The starting design is an antibody Fv that sits on an HTH iclR-type domain-containing protein from Streptosporangiaceae, with both chains gathered around the C-terminal end of the target sequence. All structures and binding changes described here are computed predictions, not experimental observations.

Target, possibly one domain of the protein: MSQMSHETFDLSPDQAAVFQAVSQLESSADGPGHLPQIAREAGVGPERARQVLDELTRELGLVIAMDDPRNPDEGPFYRVQSLR

Starting design: VH: EVQLQESGPSLVKPSQTLSLTCSVTGDLVSHGISSWIRKFPGNKLEYMGYIRYNGNTSYHPSLKSRISITRDTSKNQYYLQLNSVTTEDTATYYCARMNLEYWGQGTSVTVSS VL: DIVLTQSPATLSVTPGDSVSLSCRASQSVSDELHWYQQKSHESPRLLIKYAAYSASGIPSRFSGSGSGTDFTLSINSVETEDFGMYFCQQTDSWPTTFGGGTKLEIK

In silico complex, binder last:
């Protein structure tokens, strides 16, 4: 397991909250979260959470979006990048 | 569409430095994670290391003393430098990005006297 | 370093056969196990990520399963374009490592 944290990556407050939510939900019994669960866990509005997830995924490469064919209406689910 | 292309020499003499360039179009090297992988004769793959969006690098422990991965965001390129090569560094070298979803075509490098 | 052992080394099949390729890790890698295909003279292609999730554009005949130390890539009804090398990769521990590969070839 990587010892890296969001503090190592110089995240904004919203980026850190969303990153932590992704990580916590990934470890939960229900598995990785979709946008609604991540927004709720991070305490950030859904539209803001979507923008932050795109930043973490596309710009920073800290989060991975994965297709979920079983829940197509919820969009992708998210996990922390494997390379830590 | 994201495209990666390796360039550099195909023949390098032992003890010299191997230098390769990965040219990227369709995405920014200032984003995400940019990696170098090599495949030895016999189909063995080695993940050599990577550089992140913020410039931080991580290297395979066996290469740490002689590898450098750098980038030039104005040219949208990133680079591999491997010092003090031996014949054991003969391999096909690949650049790859974003959890190895995007790969270059690979470039064959022979280290020989 | 985590060693990934793939078996068999070579698998000879007729198109239409269904096959399973094995990857075994020297210690648990949780679900952080990914599968790649590499055809002759091509670059590797990501097939399956996190043990069981298809990468974008991968045909549904490819599927993955397993967790911990034992992982399987299954190909339901092999097609002629499927012949080539298959590699597993773990990303649980640094350095990330690859298996030695399984060659899928026509019988």
């Amino acid at each position: 397991m990587s010892q890296m944290s969001h503090e190592t990556f110089d995240l904004s407050p919203d980026q850190a909250a969303v990153f932590q939510a992704v990580s916590q939900l990934e470890s939960s019994a229900d598995g990785p979260g979709h946008l609604p669960q991540i927004a709720r866990e991070a305490g950030v509005g859904p539209e803001r959470a979507r923008q932050v997830l795109d930043e973490l995924t596309r710009e920073l490469g800290l989060v991975i979006a994965m297709d979920d064919p079983r829940n197509p209406d919820e969009g992708p689910f998210y996990r922390v990048q494997s390379l830590r | 569409e994201v495209q990666l292309q390796e360039s550099g020499p195909s023949l390098v003499k032992p003890s010299q430095t191997l230098s390769l360039t990965c040219s990227v179009t369709g995405d920014l090297v200032s984003h995400g994670i940019s990696s170098w992988i090599r495949k030895f004769p016999g189909n063995k793959l080695e993940y050599m290391g990577y550089i992140r969006y913020n410039g931080n690098t991580s290297y395979h422990p066996s290469l740490k003393s002689r590898i450098s991965i750098t980038r030039d965001t104005s040219k949208n390129q990133y680079y591999l430098q491997l010092n003090s090569v031996t014949t054991e560094d003969t391999a096909t070298y690949y650049c790859a990005r974003m959890n190895l979803e995007y790969w270059g075509q690979g470039t064959s490098v022979t280290v020989s006297s | 370093d985590i060693v990934l052992t793939q078996s068999p080394a070579t698998l000879s099949v007729t198109p239409g056969d269904s096959v399973s390729l094995s990857c075994r890790a020297s210690q648990s890698v949780s679900d952080e196990l990914h599968w790649y295909q590499q055809k002759s003279h091509e670059s590797p292609r990501l097939l399956i990520k996190y043990a069981a999730y298809s990468a974008s554009g991968i045909p549904s005949r490819f599927s993955g399963s397993g967790s911990g130390t034992d992982f399987t890539l299954s190909i339901n009804s092999v097609e002629t374009e499927d012949f080539g090398m298959y590699f597993c990769q773990q990303t649980d521990s640094w350095p990330t490592t690859f298996g030695g590969g399984t060659k899928l070839e026509i019988k």

Numbering is sequential along each chain. Heavy-chain H31, G32 and Y53 meet a target patch comprising F9, E59, L60 and L62. Light-chain D31, Y50 and Y53 cover the strand residues I64, M66, F77 and R79, and both chains touch the tail from Q81 to L83. Each variant is made from and compared with the baseline, the best design so far.

Variant 1. Light-chain K49 grazes target A65 and M66, while light-chain Y50 rests against I64, M66 and R79. What do the swaps K49R and Y50F do?

Result: The variant is a better predicted binder and becomes the baseline. R49 brushes I64, F50 keeps the same partners, and heavy-chain N99 loses a hydrogen bond to target Q81. These contacts do not explain the gain.

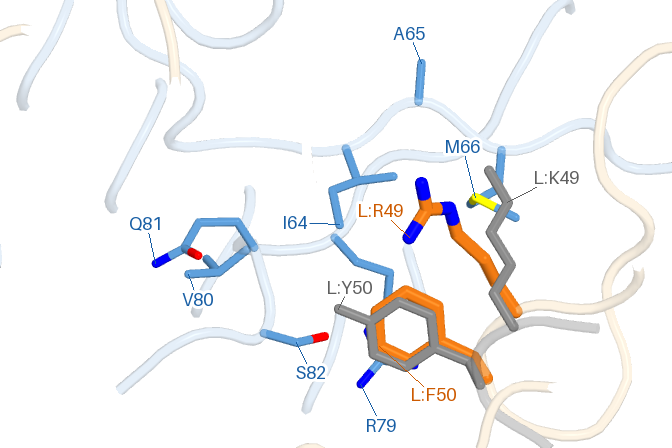
Light-chain Y50F and K49R, with old side chains gray, new ones orange, and target residues including I64, M66 and R79 blue. Here and below, any dashes link polar atoms that lie close in one sampled model; the description keeps to bonds found in a majority of the models.

Variant 2. Heavy-chain N99 lies against target I64, and the backbone of light-chain D92 hydrogen-bonds to target R84. How do N99D and D92R fare?

Result: They are predicted to boost binding and are carried forward. D99 adds contacts with Q81 and L83 and a hydrogen bond to the S82 backbone. R92 keeps the backbone bond, despite bringing positive charge near R84. A closer hold on the tail may be responsible, though neither swap is isolated.

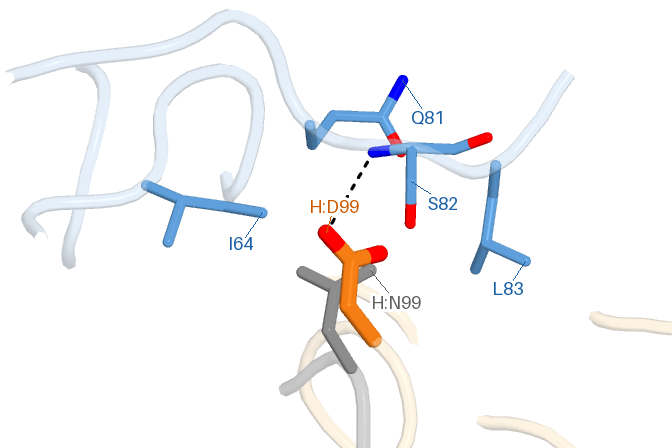
Heavy-chain N99D with target I64, Q81, S82 and L83.

Variant 3. Heavy-chain R52 touches target F9 and hydrogen-bonds to the L83 backbone. Light-chain T91 touches target S82 and bonds through its backbone to R84. What follows from R52Y and T91A?

Result: A large predicted loss leaves the baseline unchanged. Y52 meets F9 and L62, and A91 still touches S82, but both hydrogen bonds disappear, probably loosening the tail.

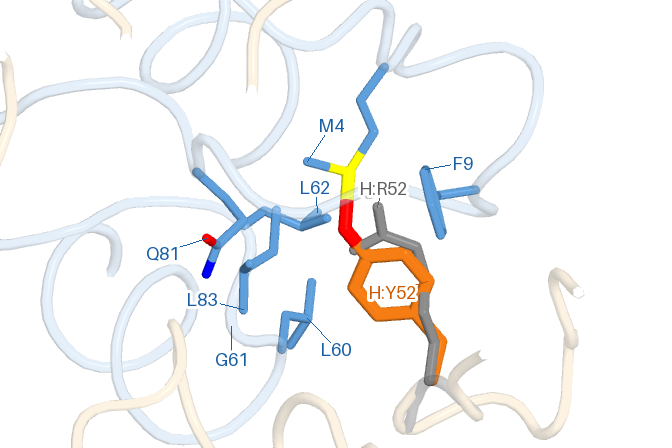
Heavy-chain R52Y near target F9, L62 and L83.

Variant 4. Heavy-chain Y53 hydrogen-bonds to the target's F9 backbone and leans on L60 and L62, while light-chain R49 contacts target I64. What about Y53F with R49K?

Result: The pair is predicted to diminish binding sharply and is dropped. F53 keeps the hydrophobic contacts but lacks the hydroxyl for the bond, and K49 shifts to M66. Either change could contribute.

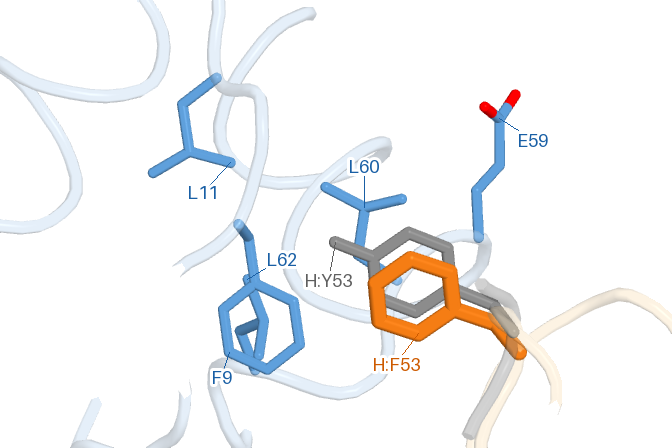
Heavy-chain Y53F beside target F9, L60 and L62.

Variant 5. Heavy-chain R52 spans target F9 and L83, and light-chain F50 touches target M66, R79 and S82. How do R52M and F50Y compare?

Result: This is a much poorer predicted binder, so the baseline stands. Light-chain Y50 gains a hydrogen bond to S82, but M52 only grazes L62. Hydrogen bonds to target F9, L83 and R84 vanish, likely outweighing the new one.

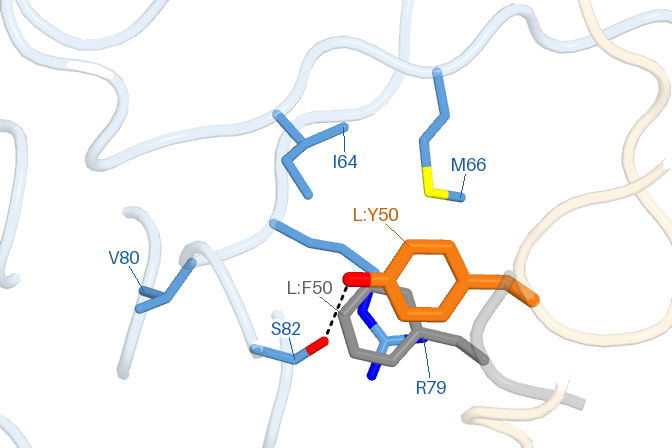
Light-chain F50Y with target M66, R79 and S82.

Variant 6. Light-chain E32 forms a salt bridge with target R84 and hydrogen-bonds to the M1 backbone. What does E32I do?

Result: It is predicted to be tolerated, with about the same binding, and is not adopted. I32 settles against S82, while heavy-chain D99 bonds to Q81 and light-chain W94 and T96 reach L83. These contacts may offset the lost polar ones.

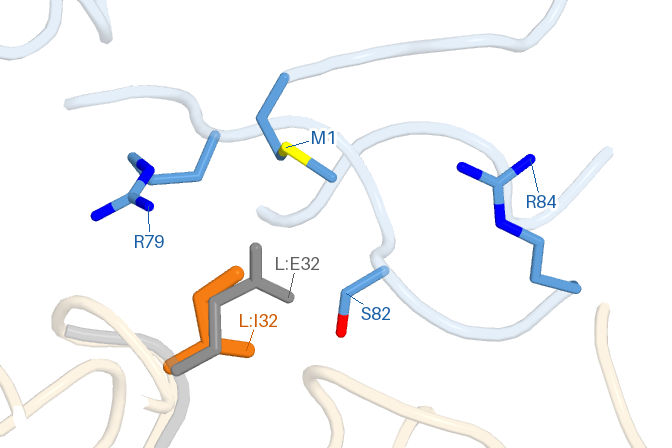
Light-chain E32I among target M1, R79, S82 and R84.

Variant 7. Heavy-chain G32 hydrogen-bonds backbone to backbone with target E59, and the light-chain R92 backbone bonds to target R84. What happens with G32P and R92S?

Result: They are predicted to be highly damaging and are discarded. No reliable binding arrangement emerges. Proline restricts the backbone and lacks an amide hydrogen, so it may disrupt the E59 pairing, though R92S could contribute.

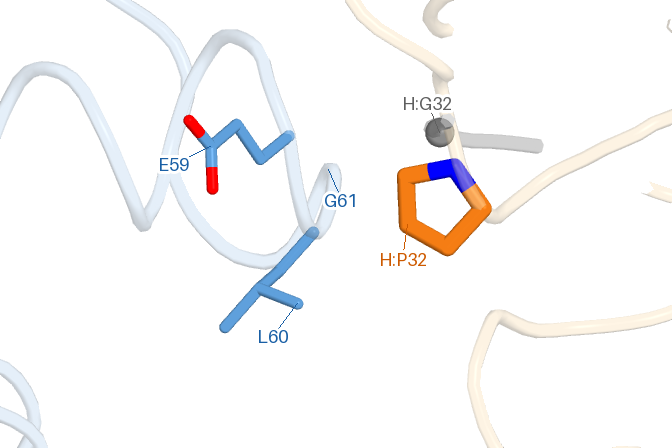
Heavy-chain G32P beside target E59, L60 and G61.

Variant 8. Light-chain D31 and E32 form salt bridges with target R79 and R84, respectively. How do the neutral replacements D31N and E32T fare?

Result: They are predicted to destabilize the complex greatly, and the baseline stays. N31 hydrogen-bonds to R79, T32 skims S82, and heavy-chain contacts with target F9 are lost. Given variant 6, losing the R79 bridge, or both together, may matter more than losing the R84 bridge alone.

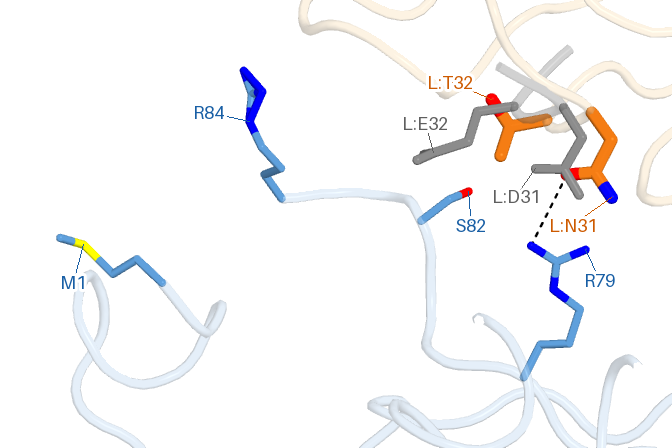
Light-chain D31N and E32T with target R79, S82 and R84.

Variant 9. Heavy-chain S30 and light-chain S56 lightly brush target E59 and D67, respectively. What comes of S30H and S56A?

Result: Predicted binding is essentially unchanged, and neither swap is kept. Both new residues make the same glancing contacts, suggesting that these rim positions contribute little.

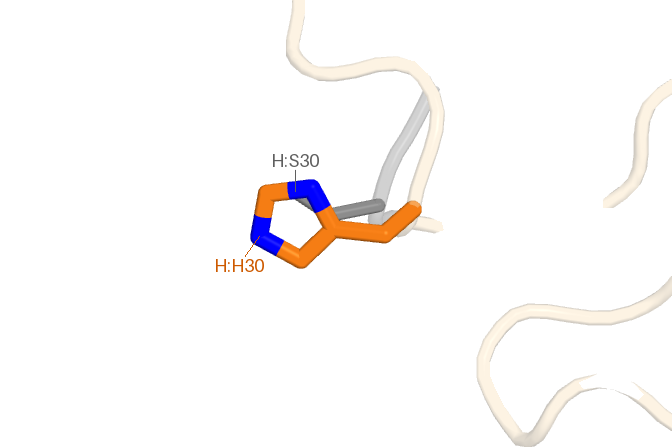
Heavy-chain S30H, with no target residue near enough to draw.

Variant 10. Light-chain W94 now makes only faint contact with target R84. What is the effect of W94E?

Result: The swap is predicted to be advantageous and joins the baseline. E94 lies against R84, and heavy-chain D99 gains contact with S82. An acidic side chain plausibly suits the positive arginine, although no salt bridge appears between them.

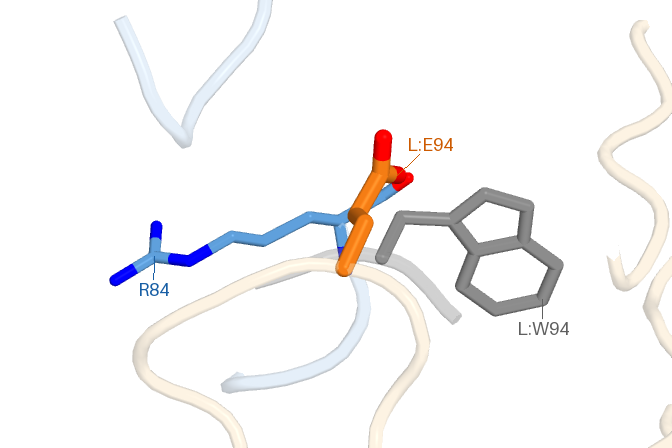
Light-chain W94E beside target R84.

Variant 11. Light-chain R49 and E94 rest against target I64 and R84, respectively. What do R49S and E94D do?

Result: The predicted loss is large, and both are dropped. S49 has no stable target contact, and D94 scarcely reaches R84. Side-chain length may matter at either position or both.

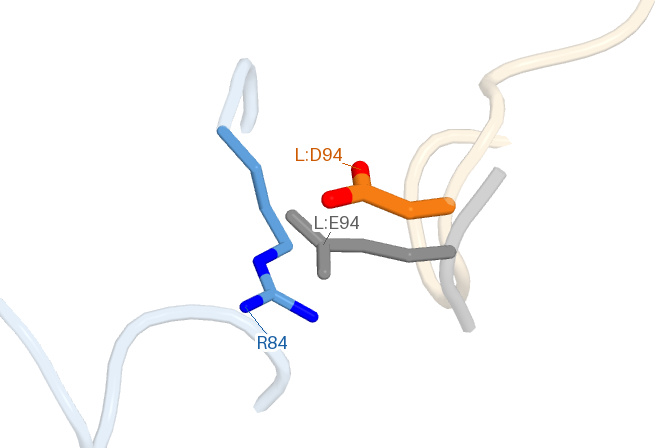
Light-chain E94D beside target R84.

Variant 12. Heavy-chain G32 and Y53 hydrogen-bond to the backbones of target E59 and F9, respectively. How do G32Q and Y53M fare?

Result: The variant is a far poorer predicted binder and is set aside. Its placement on the target is uncertain. Glutamine may crowd the space at E59, and methionine cannot reproduce the tyrosine's hydroxyl bond.

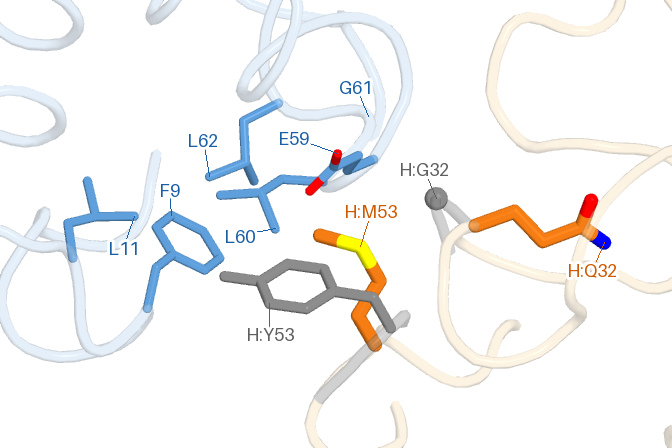
Heavy-chain G32Q and Y53M, laid onto the earlier design's pose, near target F9, E59, L60 and L62.

Variant 13. Heavy-chain I33 and Y50 both contact target L83, and Y50 also touches R84 and bonds to its backbone. What about I33K with Y50H?

Result: They are predicted to diminish binding and are not retained. K33 hydrogen-bonds to Q81 and the L83 backbone, while H50 keeps only L83. The added bonds may not repay the cost of placing a charge beside leucine and losing the tyrosine's hold on R84.

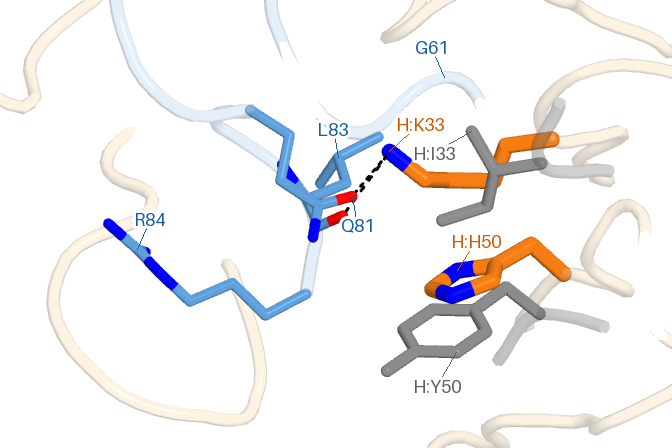
Heavy-chain I33K and Y50H with target Q81, L83 and R84.

Variant 14. Heavy-chain Y50 lies along target L83 and R84, and light-chain D31 pairs with target R79. What follows from Y50S and D31N?

Result: This is a predicted loss, so the baseline holds. S50 makes no lasting contact and N31 only grazes R79. Lost aromatic packing and lost charge pairing are both plausible causes.

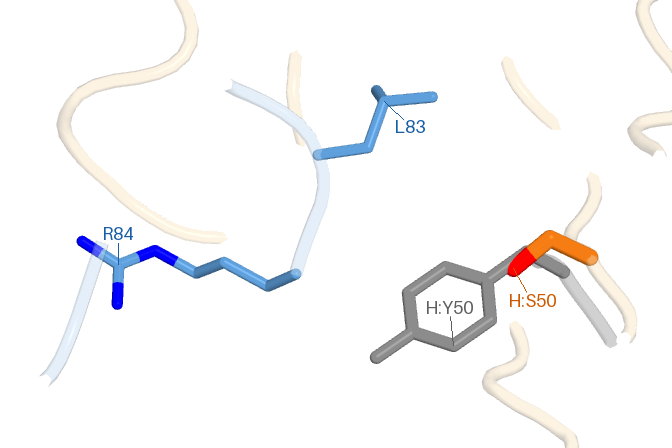
Heavy-chain Y50S near target L83 and R84.

Variant 15. Heavy-chain Y53 meets target F9, L60 and L62, while heavy-chain D99 touches I64 and Q81 and hydrogen-bonds to S82. What do Y53M and D99Y do?

Result: They are predicted to be severely damaging and are discarded. The antibody cannot be placed with confidence. Methionine removes a bonding hydroxyl, and tyrosine may be too bulky beside S82.

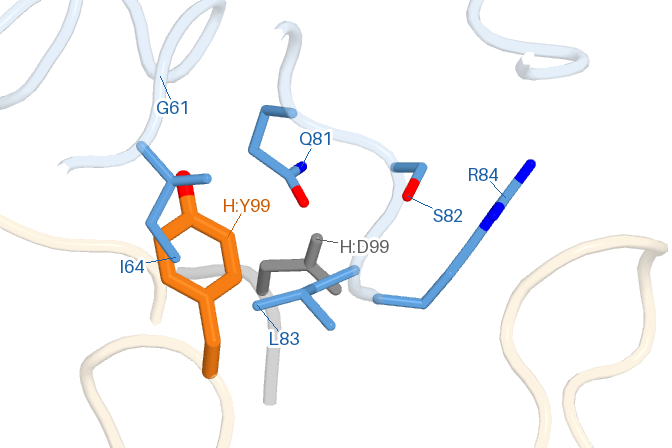
Heavy-chain D99Y with target I64, Q81 and S82.

Variant 16. Heavy-chain N54 skims target T8 and F9, and light-chain S93 skims target R84. How do N54F and S93E compare?

Result: They are predicted to destabilize the complex strongly, leaving the baseline in place. F54 presses against F9, L60 and L62, while E93 finds no consistent partner. Heavy-chain R52 loses its F9 contact and Y53 its F9 bond, suggesting that the new ring displaces its neighbours.

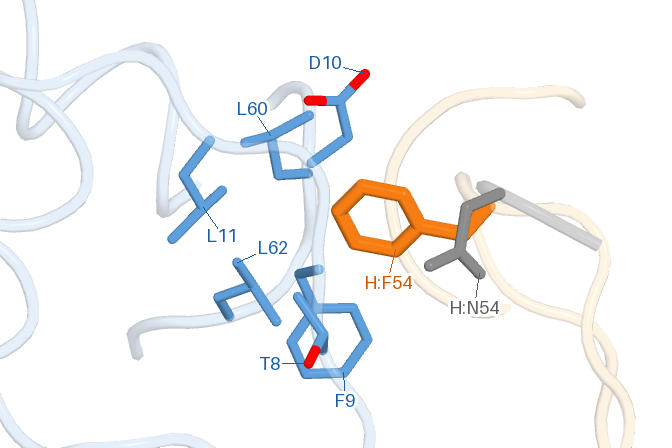
Heavy-chain N54F near target F9, L60 and L62.

The best design overall is variant 10, a far better predicted binder than the start, with a confidently modelled interface. It carries heavy-chain N99D and light-chain K49R, Y50F, D92R and W94E.

Final design: VH: EVQLQESGPSLVKPSQTLSLTCSVTGDLVSHGISSWIRKFPGNKLEYMGYIRYNGNTSYHPSLKSRISITRDTSKNQYYLQLNSVTTEDTATYYCARMDLEYWGQGTSVTVSS VL: DIVLTQSPATLSVTPGDSVSLSCRASQSVSDELHWYQQKSHESPRLLIRFAAYSASGIPSRFSGSGSGTDFTLSINSVETEDFGMYFCQQTRSEPTTFGGGTKLEIK

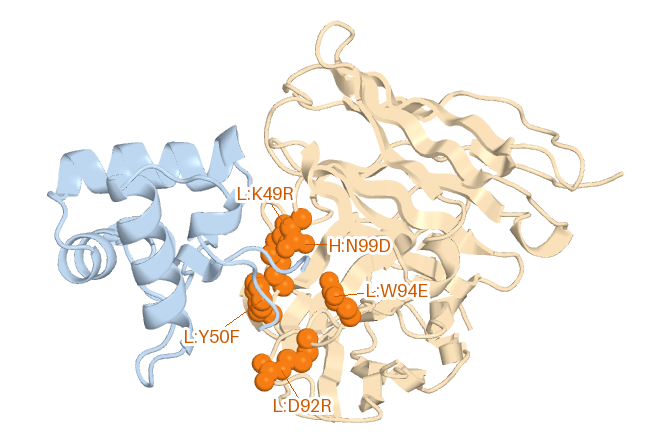
The whole final complex, with the target pale blue, the binder pale orange and side chains that differ from the start as orange spheres.

The predictions favor a binder that holds three parts of this target. Around the Q81 to R84 tail, they favor small, acidic D99, hydrophobic I33 and hydrogen-bonding Y50 and R52 on the heavy chain, with T91 and the long, acidic E94 on the light chain. At the patch around F9 and E59, they favor heavy-chain G32 for backbone pairing and Y53 for its ring and hydroxyl. Across the strands, they favor light-chain R49 reaching I64, aromatic F50 and Y53 over M66, and acidic D31 opposite R79.

They disfavor shortening these contacting side chains, neutralizing light-chain D31 and E32 together, adding bulk at heavy-chain positions 32, 54 or 99, and trading hydrogen bonds to the F9 or L83 backbone for hydrophobic contact. Only W94E is an isolated predicted gain, so the other preferences are inferences from paired swaps and modelled contacts.